# Side-chain swaps in a minibinder against a transglycosylase domain-containing protein

An isoleucine projecting from a target helix lay at the heart of the binding site, enclosed by side chains from the strands and first helix of a 76-residue minibinder. The target was a transglycosylase domain-containing protein from Enterobacteriaceae, possibly a single domain of it.

Target sequence: MAAKRFLITLLSLPYLLLAEMVFKFRVKSIMEDYYKCIDYIRLSSISERSISLSLIDILRVAEDHRQLLHRGVDPVAILRTIYLRLFKNIHQGASTIDQQFVRTITKRYEKTVRRKIREQILAILIRKATTADDICIAYIYPVATLAMALMG

Starting binder: MRILILKVSKNEIIKITFKGNKITLKILRRENEDDDDGEILRSIEMPDVEYVILFVFNYLGGGSDKVKSKYKEEDD

Predicted structure:
Amino acid sequence: MAAKRFLITLLSLPYLLLAEMVFKFRVKSIMEDYYKCIDYIRLSSISERSISLSLIDILRVAEDHRQLLHRGVDPVAILRTIYLRLFKNIHQGASTIDQQFVRTITKRYEKTVRRKIREQILAILIRKATTADDICIAYIYPVATLAMALMG
Amino acid sequence: MRILILKVSKNEIIKITFKGNKITLKILRRENEDDDDGEILRSIEMPDVEYVILFVFNYLGGGSDKVKSKYKEEDD
């Protein structure tokens, strides 16, 4: 596990450096979305501390099984997606749970490279400021709230 | 194929299989704590991950932190 985590971090370095620069220079539009994401994550974490780690594992296995190995962006998934598109003509997403969460909060669905890079930067920044588990909790919070209502 | 095993109790597990877009949830009775398989008590095809989360949440009576999980990958 440690060796895989190190390699994935190394492959992610361009994204990590870009995210650090964006944060250091306080790019206004990024910071607005960043704090929106952070506030939601922290409120969800306080409100739903009873969400089981088993439920998070279900989400992680289904959507982003390398979440505990990457830092918000999964370069292995990106390389696999490029390979499948170029050599198999298969279109498959490479988005992490962190990126999907960002997309849900920011409500930005443009199909542009700029939007995708922006999302990746935000995913890295929120992952650095919080935890993978807290992001997962925030992501499934609406589903868990509905489940509790149905039990009630 | 990705498999998540939730250890509900000594003799009961929930086995969730993700194969492509297909999600299968099985409730199994096992003989030993070390077994990852056993008698199938119930088998349900799940339409998406949200349904799996809702089902498991309801089945466990909320979020039980004592339920341990085991992940494995198998070839099709």
């Amino acid at each position: 596990m440690a060796a895989k985590r190190f390699l994935i971090t190394l492959l992610s370095l361009p994204y990590l450096l870009l995210a650090e620069m964006v944060f250091k220079f306080r790019v206004k539009s990024i910071m607005e979305d960043y704090y929106k994401c952070i506030d939601y994550i922290r409120l969800s974490s306080i409100s739903e501390r009873s969400i089981s780690l088993s439920l998070i594992d279900i989400l992680r296995v289904a959507e982003d099984h390398r979440q505990l190995l990457h830092r918000g962006v999964d370069p292995v998934a990106i390389l696999r997606t490029i390979y499948l598109r170029l050599f198999k003509n298969i279109h498959q997403g490479a988005s992490t749970i962190d990126q999907q969460f960002v997309r849900t909060i920011t409500k930005r669905y443009e199909k542009t490279v700029r939007r995708k890079i922006r999302e990746q930067i935000l995913a890295i920044l929120i992952r650095k400021a919080t935890t993978a588990d807290d992001i997962c909790i925030a992501y499934i919070y609406p589903v868990a709230t509905l489940a509790m209502a149905l039990m009630g | 194929m990705r498999i998540l095993i939730l250890k509900v109790s000594k003799n009961e597990i929930i086995k969730i299989t993700f194969k492509g877009n297909k999600i299968t949830l099985k409730i199994l009775r096992r003989e030993n704590e070390d077994d990852d398989d056993g008698e199938i008590l119930r088998s349900i095809e799940m339409p998406d991950v949200e349904y799996v989360i809702l089902f498991v949440f309801n089945y466990l009576g909320g979020g039980s932190d004592k339920v341990k999980s085991k992940y494995k990958e198998e070839d099709d």

Every structure and outcome here reflects a computational prediction, not an experiment. Each mutant was made from the best design so far, the incumbent, and compared with it. All swaps were in the binder.

## 1. p.Val49Ile and p.Asp65His

Val49, in the binder's helix, rested against target Ala62, while loop residue Asp65 only grazed target Ile51, Ser52 and Leu53. With isoleucine and histidine in their places, the mutant was predicted to bind worse. It could not be placed reliably on the target, so the cause remained unclear.

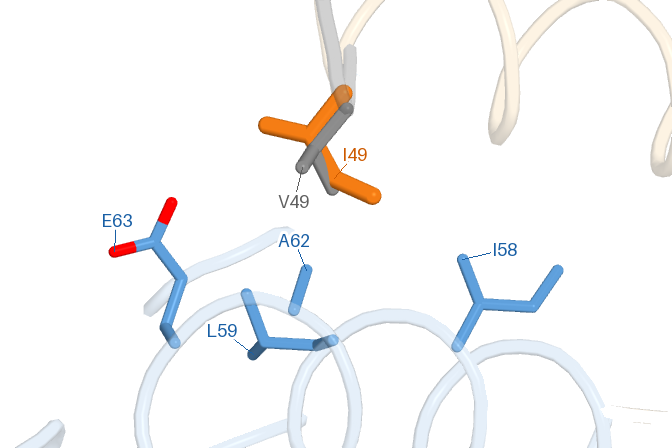
The p.Val49Ile swap, with the old side chain in gray, the new one in orange, and target Ile58, Leu59, Ala62 and Glu63 in blue. Only one of the repeated predictions is pictured each time, with dashes for its possible hydrogen bonds; only those that persist from model to model count as bonds in the text.

## 2. p.Val56Thr and p.Ser64Leu

Helical Val56 lay against target Leu55 and Ile58, and loop residue Ser64 made a backbone hydrogen bond to target Ser52. Together, these swaps were predicted to destabilize the complex severely. No dependable pose emerged. A hydroxyl among hydrophobic residues, a disturbed loop, or both may have been responsible.

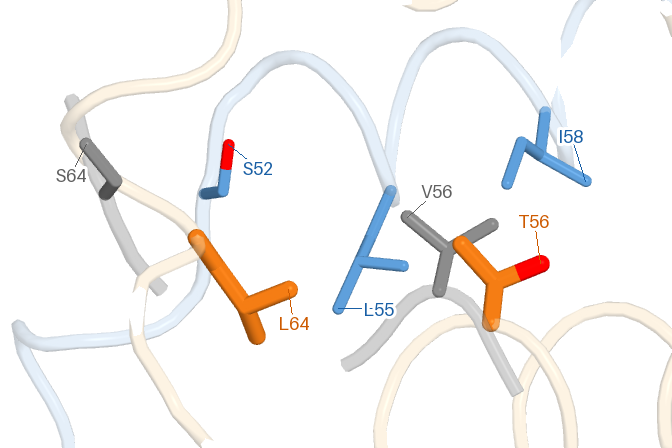
The p.Val56Thr and p.Ser64Leu swaps with target Ser52, Leu55 and Ile58.

## 3. p.Arg2Leu

Arg2, on the first strand, leaned on target Val61 and His65 and hydrogen-bonded to both, reaching Val61 through its backbone. Leucine here was predicted to diminish binding sharply. The binder's placement became uncertain, probably because leucine's shorter, nonpolar side chain could not supply those hydrogen bonds.

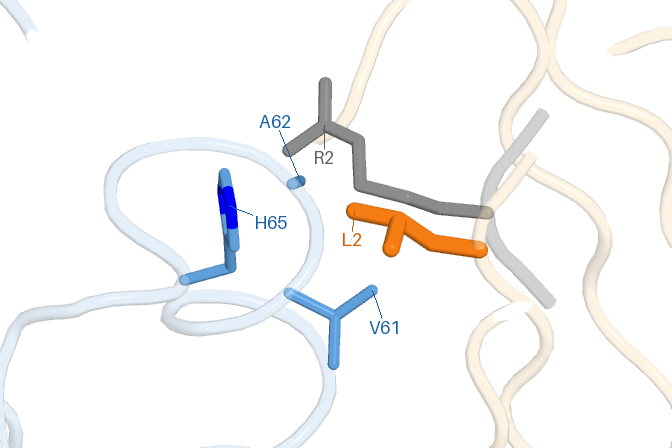
The p.Arg2Leu swap beside target Val61, Ala62 and His65.

## 4. p.Glu50Phe

Glu50, in the helix, made only glancing contact with target Val143. The phenylalanine mutant was superior by the score and became the incumbent. Its ring packed against target Tyr139 and Val143, and binder Val49, Ile53 and Phe57 gained contacts with target Ile58, Leu59 and Ser50, respectively. An aromatic ring probably suited this hydrophobic patch better than a carboxylate, which favors water.

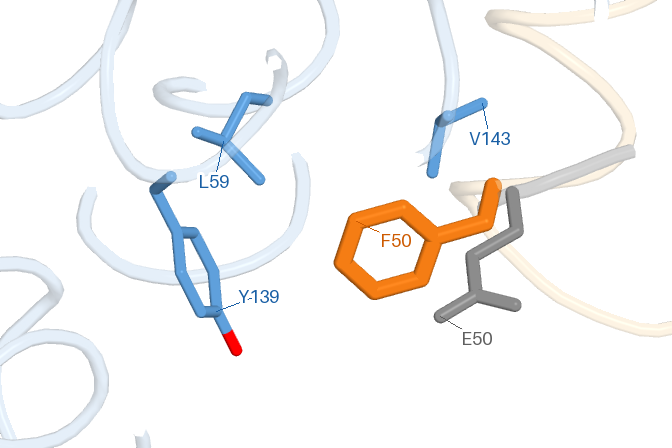
The p.Glu50Phe swap with target Leu59, Tyr139 and Val143.

## 5. p.Leu4Ile and p.Ser69Thr

Leu4, on the first strand, sat against target Asp57, Ile58 and Val61, while Ser69, on the fifth, hydrogen-bonded to that aspartate. This conservative pair was expected to hurt. Both positions kept their partners and Thr69 added target Ser54, but binder Ile53 traded target Ile58 for Leu55. The new beta-branched side chains may have shifted the packing unfavorably.

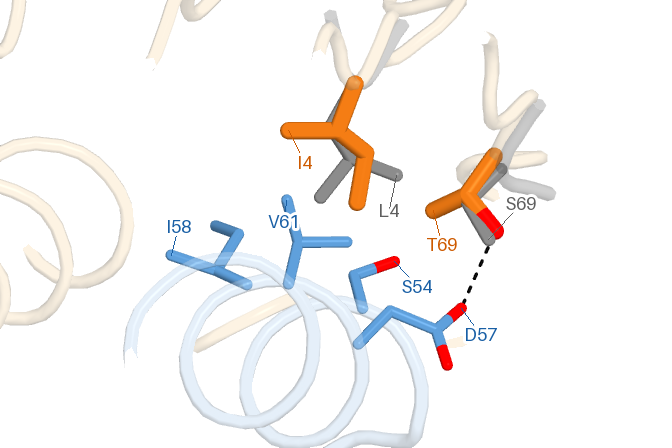
The p.Leu4Ile and p.Ser69Thr swaps near target Ser54, Asp57, Ile58 and Val61.

## 6. p.Leu6Phe and p.Tyr71Phe

On the binder's strands, Leu6 scarcely reached target Ser54 and Ile58, and Tyr71 covered target Val61. Phenylalanine at both positions was predicted to diminish binding. Phe6 now packed against both its target neighbors and Phe71 retained Val61, but binder Ile53 lost target Leu59 and binder Phe57 lost target Ser50. Added bulk on the strand may have come at the helix's expense, although the missing hydroxyl could also have mattered.

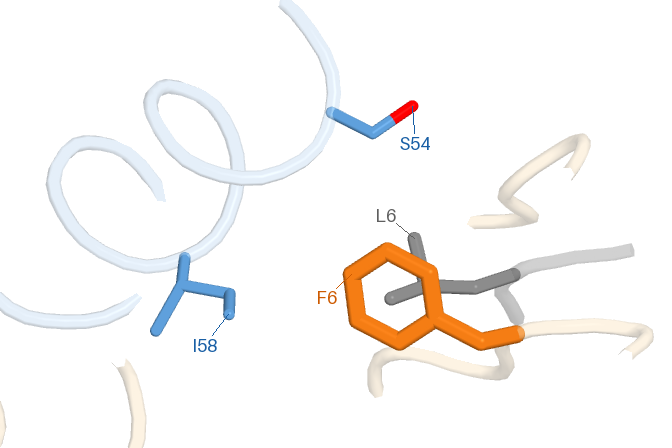
The p.Leu6Phe swap beside target Ser54 and Ile58.

## 7. p.Leu4Phe and p.Val49Met

Both swaps enlarged residues facing the same target helix, where Leu4 met Asp57, Ile58 and Val61, and Val49 met Ile58, Leu59 and Ala62. The mutant was predicted to bind far worse. It had no reliable pose, and crowding at one or both positions was a plausible cause.

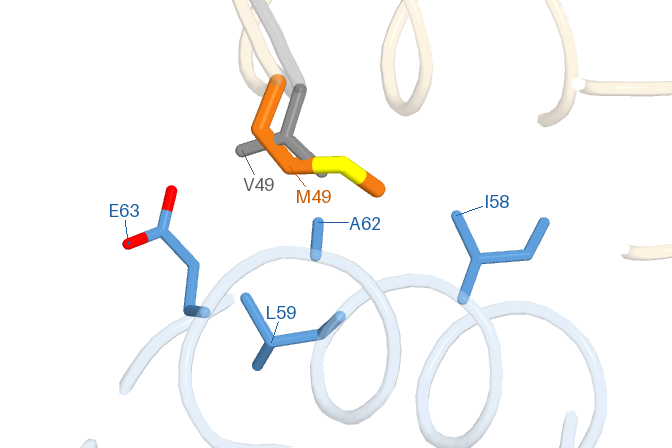
The p.Val49Met swap with target Ile58, Leu59, Ala62 and Glu63.

## 8. p.Leu4Pro

Proline replaced Leu4, the strand residue lying across target Asp57, Ile58 and Val61. By the score, the result was far inferior, and its binding mode was unresolved. Proline lacks both leucine's reach and a backbone amide hydrogen, so it probably weakened the strand as well as the packing.

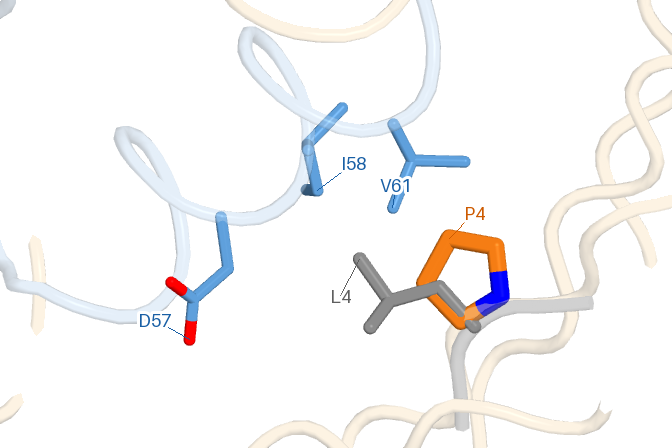
The p.Leu4Pro swap facing target Asp57, Ile58 and Val61.

## 9. p.Phe50Ala and p.Phe57Tyr

In the helix, Phe50 covered target Tyr139 and Val143, while Phe57 touched target Ser50, Leu55, Ala147, Met148 and Met151. The two swaps were predicted to destabilize the complex. Ala50 hardly reached Val143, and Tyr57 kept all its partners but Ser50. Binder Val49 also lost packing, and binder Arg2 lost its hydrogen bond to target His65. Removal of the ring at position 50 was the likelier cause, given mutant 4.

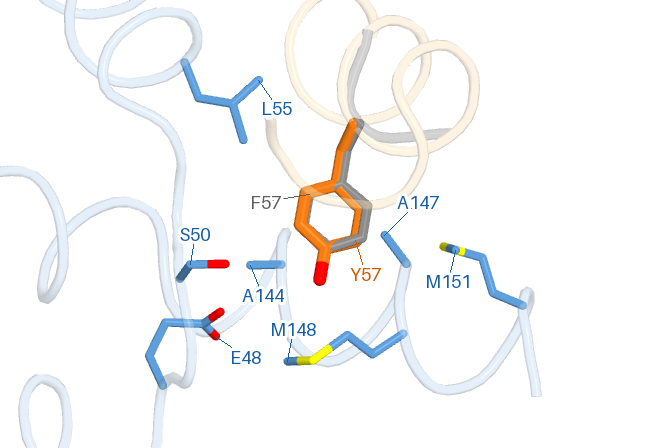
The p.Phe57Tyr swap among target Ser50, Leu55, Ala147, Met148 and Met151.

## 10. p.Arg2Ile and p.Phe18Tyr

Arg2 hydrogen-bonded to target Val61 and His65, and Phe18, on the second strand, lay over target Val61 and Ala62. The double mutant was inferior by the score. Tyr18 kept its packing and added a hydrogen bond to the backbone of target Ile58, whereas Ile2 merely rested on Val61. The new bond apparently did not make up for those lost with the arginine.

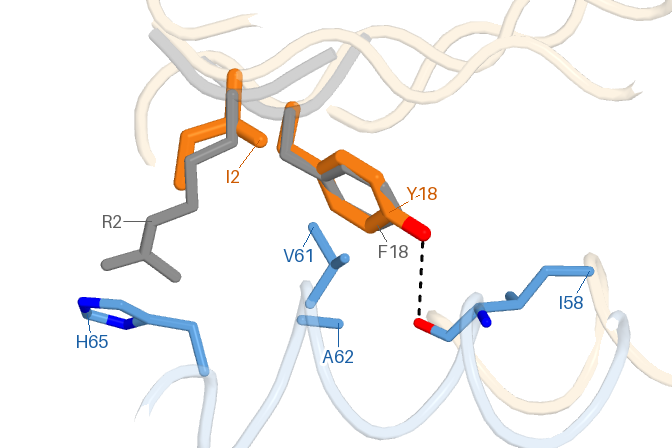
The p.Phe18Tyr and p.Arg2Ile swaps with target Ile58, Val61, Ala62 and His65.

## 11. p.Ile53Arg and p.Phe57Ala

Helical Ile53 nestled among target Ile58, Leu59 and Ile140. One turn along, Phe57 bridged from target Ser50 and Leu55 to Ala147, Met148 and Met151. Replacing both was expected to hurt greatly, and no trustworthy complex was obtained. A charge in a hydrophobic groove and the loss of a large ring could each have contributed.

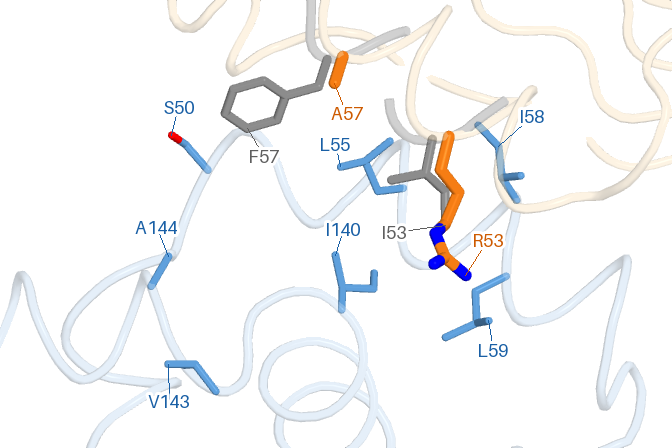
The p.Phe57Ala and p.Ile53Arg swaps near target Leu55, Ile58, Leu59 and Ile140.

## 12. p.Leu6Glu and p.Phe57Tyr

Glutamate replaced Leu6, which skirted target Ser54 and Ile58, and tyrosine replaced Phe57, which spanned target Ser50, Leu55 and the Ala147 region. Binding was predicted to diminish. Tyr57 nevertheless kept its packing and hydrogen-bonded to target Ser50, and the helix gained contacts elsewhere. Glu6 lay against target Ile58, where the cost of shielding a charge from water may have outweighed those gains.

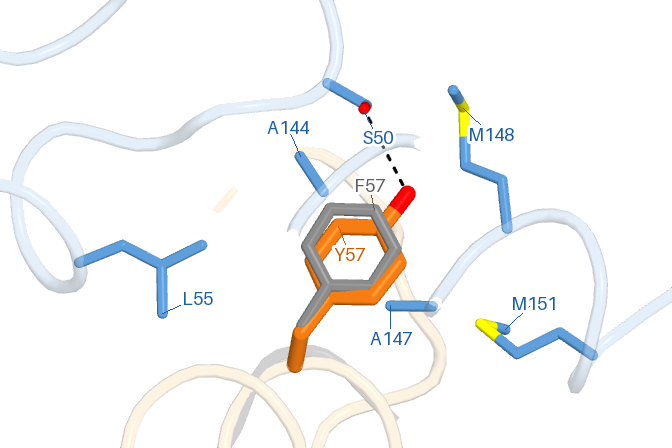
The p.Phe57Tyr swap with target Ser50, Leu55, Ala147, Met148 and Met151.

## 13. p.Phe18Arg and p.Leu54Phe

Strand residue Phe18 contacted target Val61 and Ala62, and helical Leu54 touched only target Ala147. These swaps were predicted to boost binding substantially, and both were carried forward.

Arg18 stayed against target Ala62, hydrogen-bonded to its backbone and formed a salt bridge with target Glu63. Phe54 spread across target Val143, Leu146, Ala147 and Leu150, while binder Arg2 stopped packing against target Val61. Charge pairing at one edge and broader hydrophobic cover at the other both plausibly helped, but their shares could not be separated.

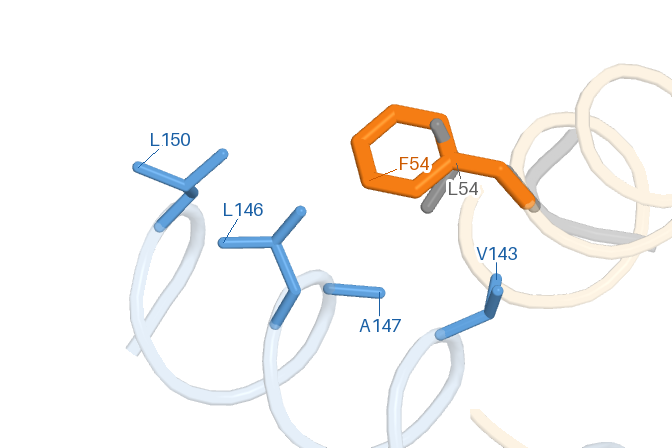
The p.Leu54Phe swap against target Val143, Leu146, Ala147 and Leu150.

## 14. p.Tyr71Thr

Tyr71, on the fifth strand, rested on target Val61. With threonine there, the design was predicted to bind worse than the new incumbent. Thr71 only brushed Val61, and binder Ile53 lost target Leu59. Threonine suits strands, but it was probably too short to cover the valine.

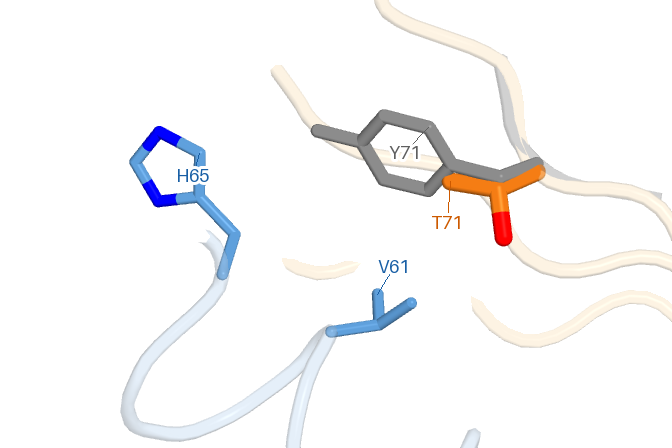
The p.Tyr71Thr swap near target Val61 and His65.

## 15. p.Arg2His and p.Ile53Lys

Arg2 bonded to the backbone of target Val61 and lay along target His65, while Ile53 sat among target Leu55, Ile58, Leu59 and Ile140. The pair of swaps was predicted to destabilize the complex markedly, leaving its geometry uncertain. As in mutant 11, a charge at position 53 probably suited the groove poorly, and histidine may have lacked arginine's reach.

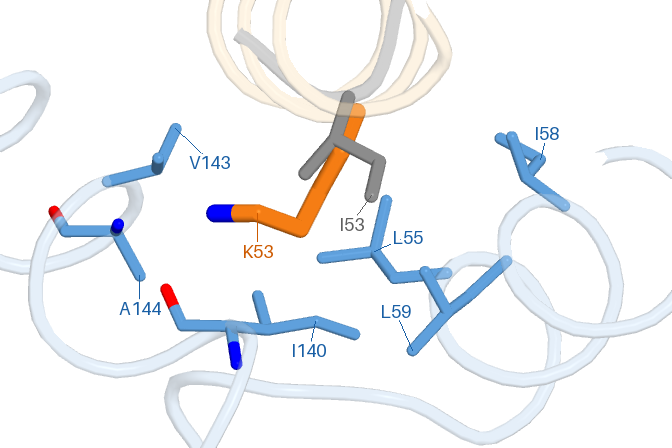
The p.Ile53Lys swap, laid onto the earlier design's pose, with target Leu55, Ile58, Leu59 and Ile140.

## 16. p.Arg2Tyr and p.Asp65Gln

Tyrosine replaced Arg2 beside target Val61 and His65, and glutamine replaced binder Asp65, which lightly touched target Ser52. The score placed this mutant below the incumbent. Tyr2 still packed against His65 but made no bond to the Val61 backbone, and Gln65 had no consistent target partner. The lost hydrogen bond seemed the likelier explanation.

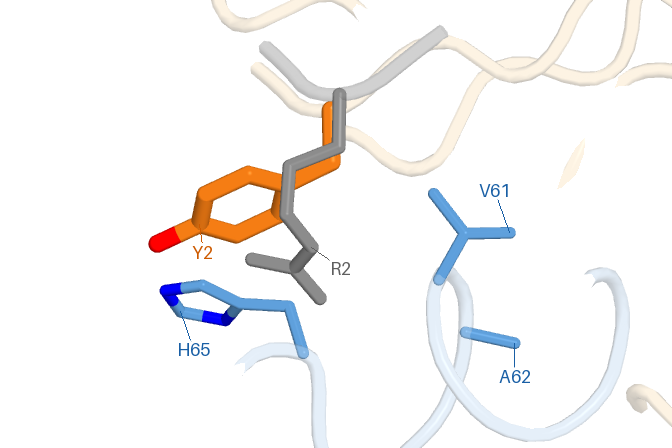
The p.Arg2Tyr swap with target Val61, Ala62 and His65.

## 17. p.Phe54Asp and p.Gly63Ala

Phe54 covered target Val143, Leu146, Ala147 and Leu150, while loop residue Gly63 grazed target Ser50 and Ser52. The swaps were expected to hurt. Asp54 retained only a faint contact with Ala147, Ala63 made no lasting contact, and binder Phe57 lost target Ala144. A short, charged side chain probably left the hydrophobic patch uncovered.

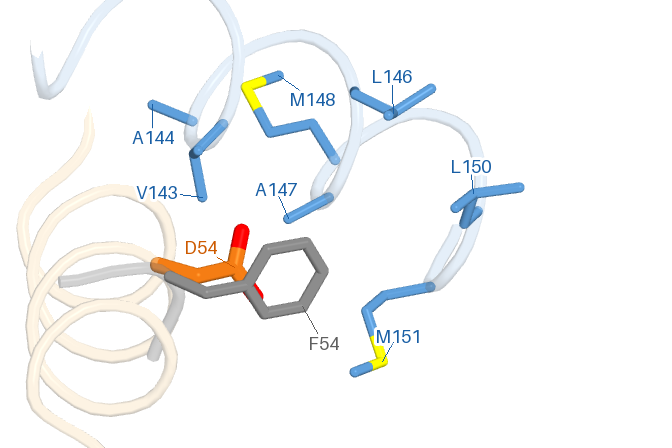
The p.Phe54Asp swap facing target Val143, Leu146, Ala147 and Leu150.

## 18. p.Phe57Tyr and p.Asn58Met

Phe57 touched target Ser50, Leu55, Ala144, Ala147 and Met148, and its helical neighbor Asn58 scarcely met target Ala147 and Met151. The mutant was predicted to bind better and became the incumbent. Tyr57 lay against target Ala147, Met148 and Met151, and Met58 packed against Ala147 and Met151. Binder Ser64 gained a backbone hydrogen bond to target Ser54, while binder Ile53 lost target Leu59. Methionine plausibly extended the hydrophobic interface, but neither swap was tested alone.

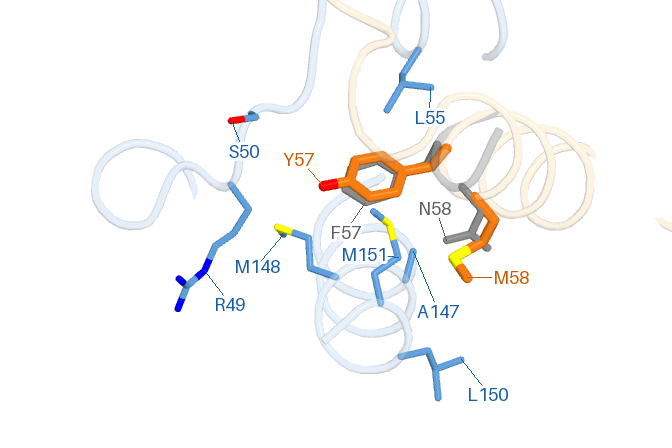
The p.Phe57Tyr and p.Asn58Met swaps with target Leu55, Ala147, Met148 and Met151.

## 19. p.Leu4Phe and p.Phe50Leu

Leu4 met target Asp57, Ile58 and Val61, and Phe50 met target Tyr139 and Val143. Exchanging their side chains was predicted to diminish binding greatly. Both positions kept their partners, but binder Val52 and Ile53 lost target Ile58, and Arg18 lost its bond to the backbone of target Ala62. Despite new helix contacts with target Leu59 and Ala144, the bulkier Phe4 may have pushed the interface out of register, consistent with mutant 7.

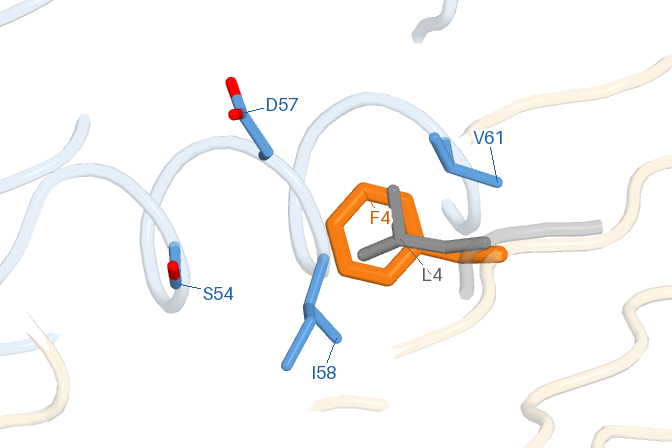
The p.Leu4Phe swap beside target Ser54, Asp57, Ile58 and Val61.

## The resulting design and the target's preferences

Mutant 18 was the best overall, carrying p.Phe18Arg, p.Glu50Phe, p.Leu54Phe, p.Phe57Tyr and p.Asn58Met. It was far superior to the starting design by the score, and its interface was predicted with confidence.

Final binder: MRILILKVSKNEIIKITRKGNKITLKILRRENEDDDDGEILRSIEMPDVFYVIFFVYMYLGGGSDKVKSKYKEEDD

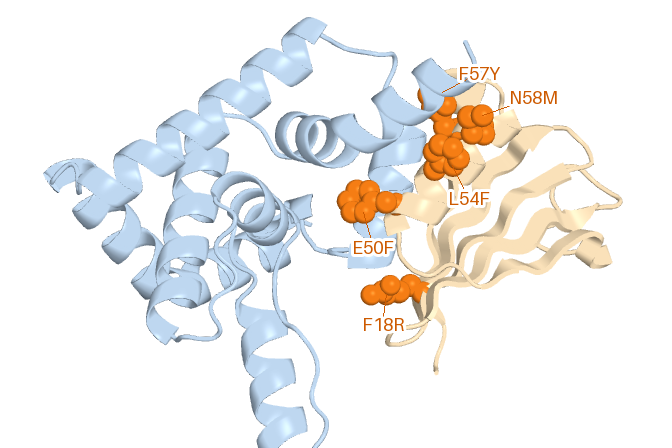
The whole final complex, with the target in pale blue, the binder in pale orange and side chains that differ from the start as orange spheres.

The predictions favored a snug aliphatic core around target Ile58, supplied by binder Leu4, Ile16, Val49, Val52, Ile53 and Val56, with Tyr71 covering target Val61. Along the target surface from Tyr139 to Met151, they favored large, mostly nonpolar side chains: aromatic rings at binder positions 50, 54 and 57, and methionine at 58. Of these gains, only that of Phe50 was isolated.

At the rim, the favored contacts were polar. Binder Arg2 and Arg18 reached the target backbone at Val61 and Ala62, and Arg18 paired with target Glu63. Binder Ser64, Val67 and Ser69 supplied hydrogen bonds along target Ser52, Ser54 and Asp57.

The predictions argued against replacing Arg2, placing proline at position 4 or shortening Tyr71. Paired swaps also suggested avoiding charges at binder positions 6, 53 and 54, extra bulk at 4 and 49, and loss of the rings at 50 and 57. An added hydrogen bond or contact was not enough on its own, as several mutants gained one and were still predicted to bind worse.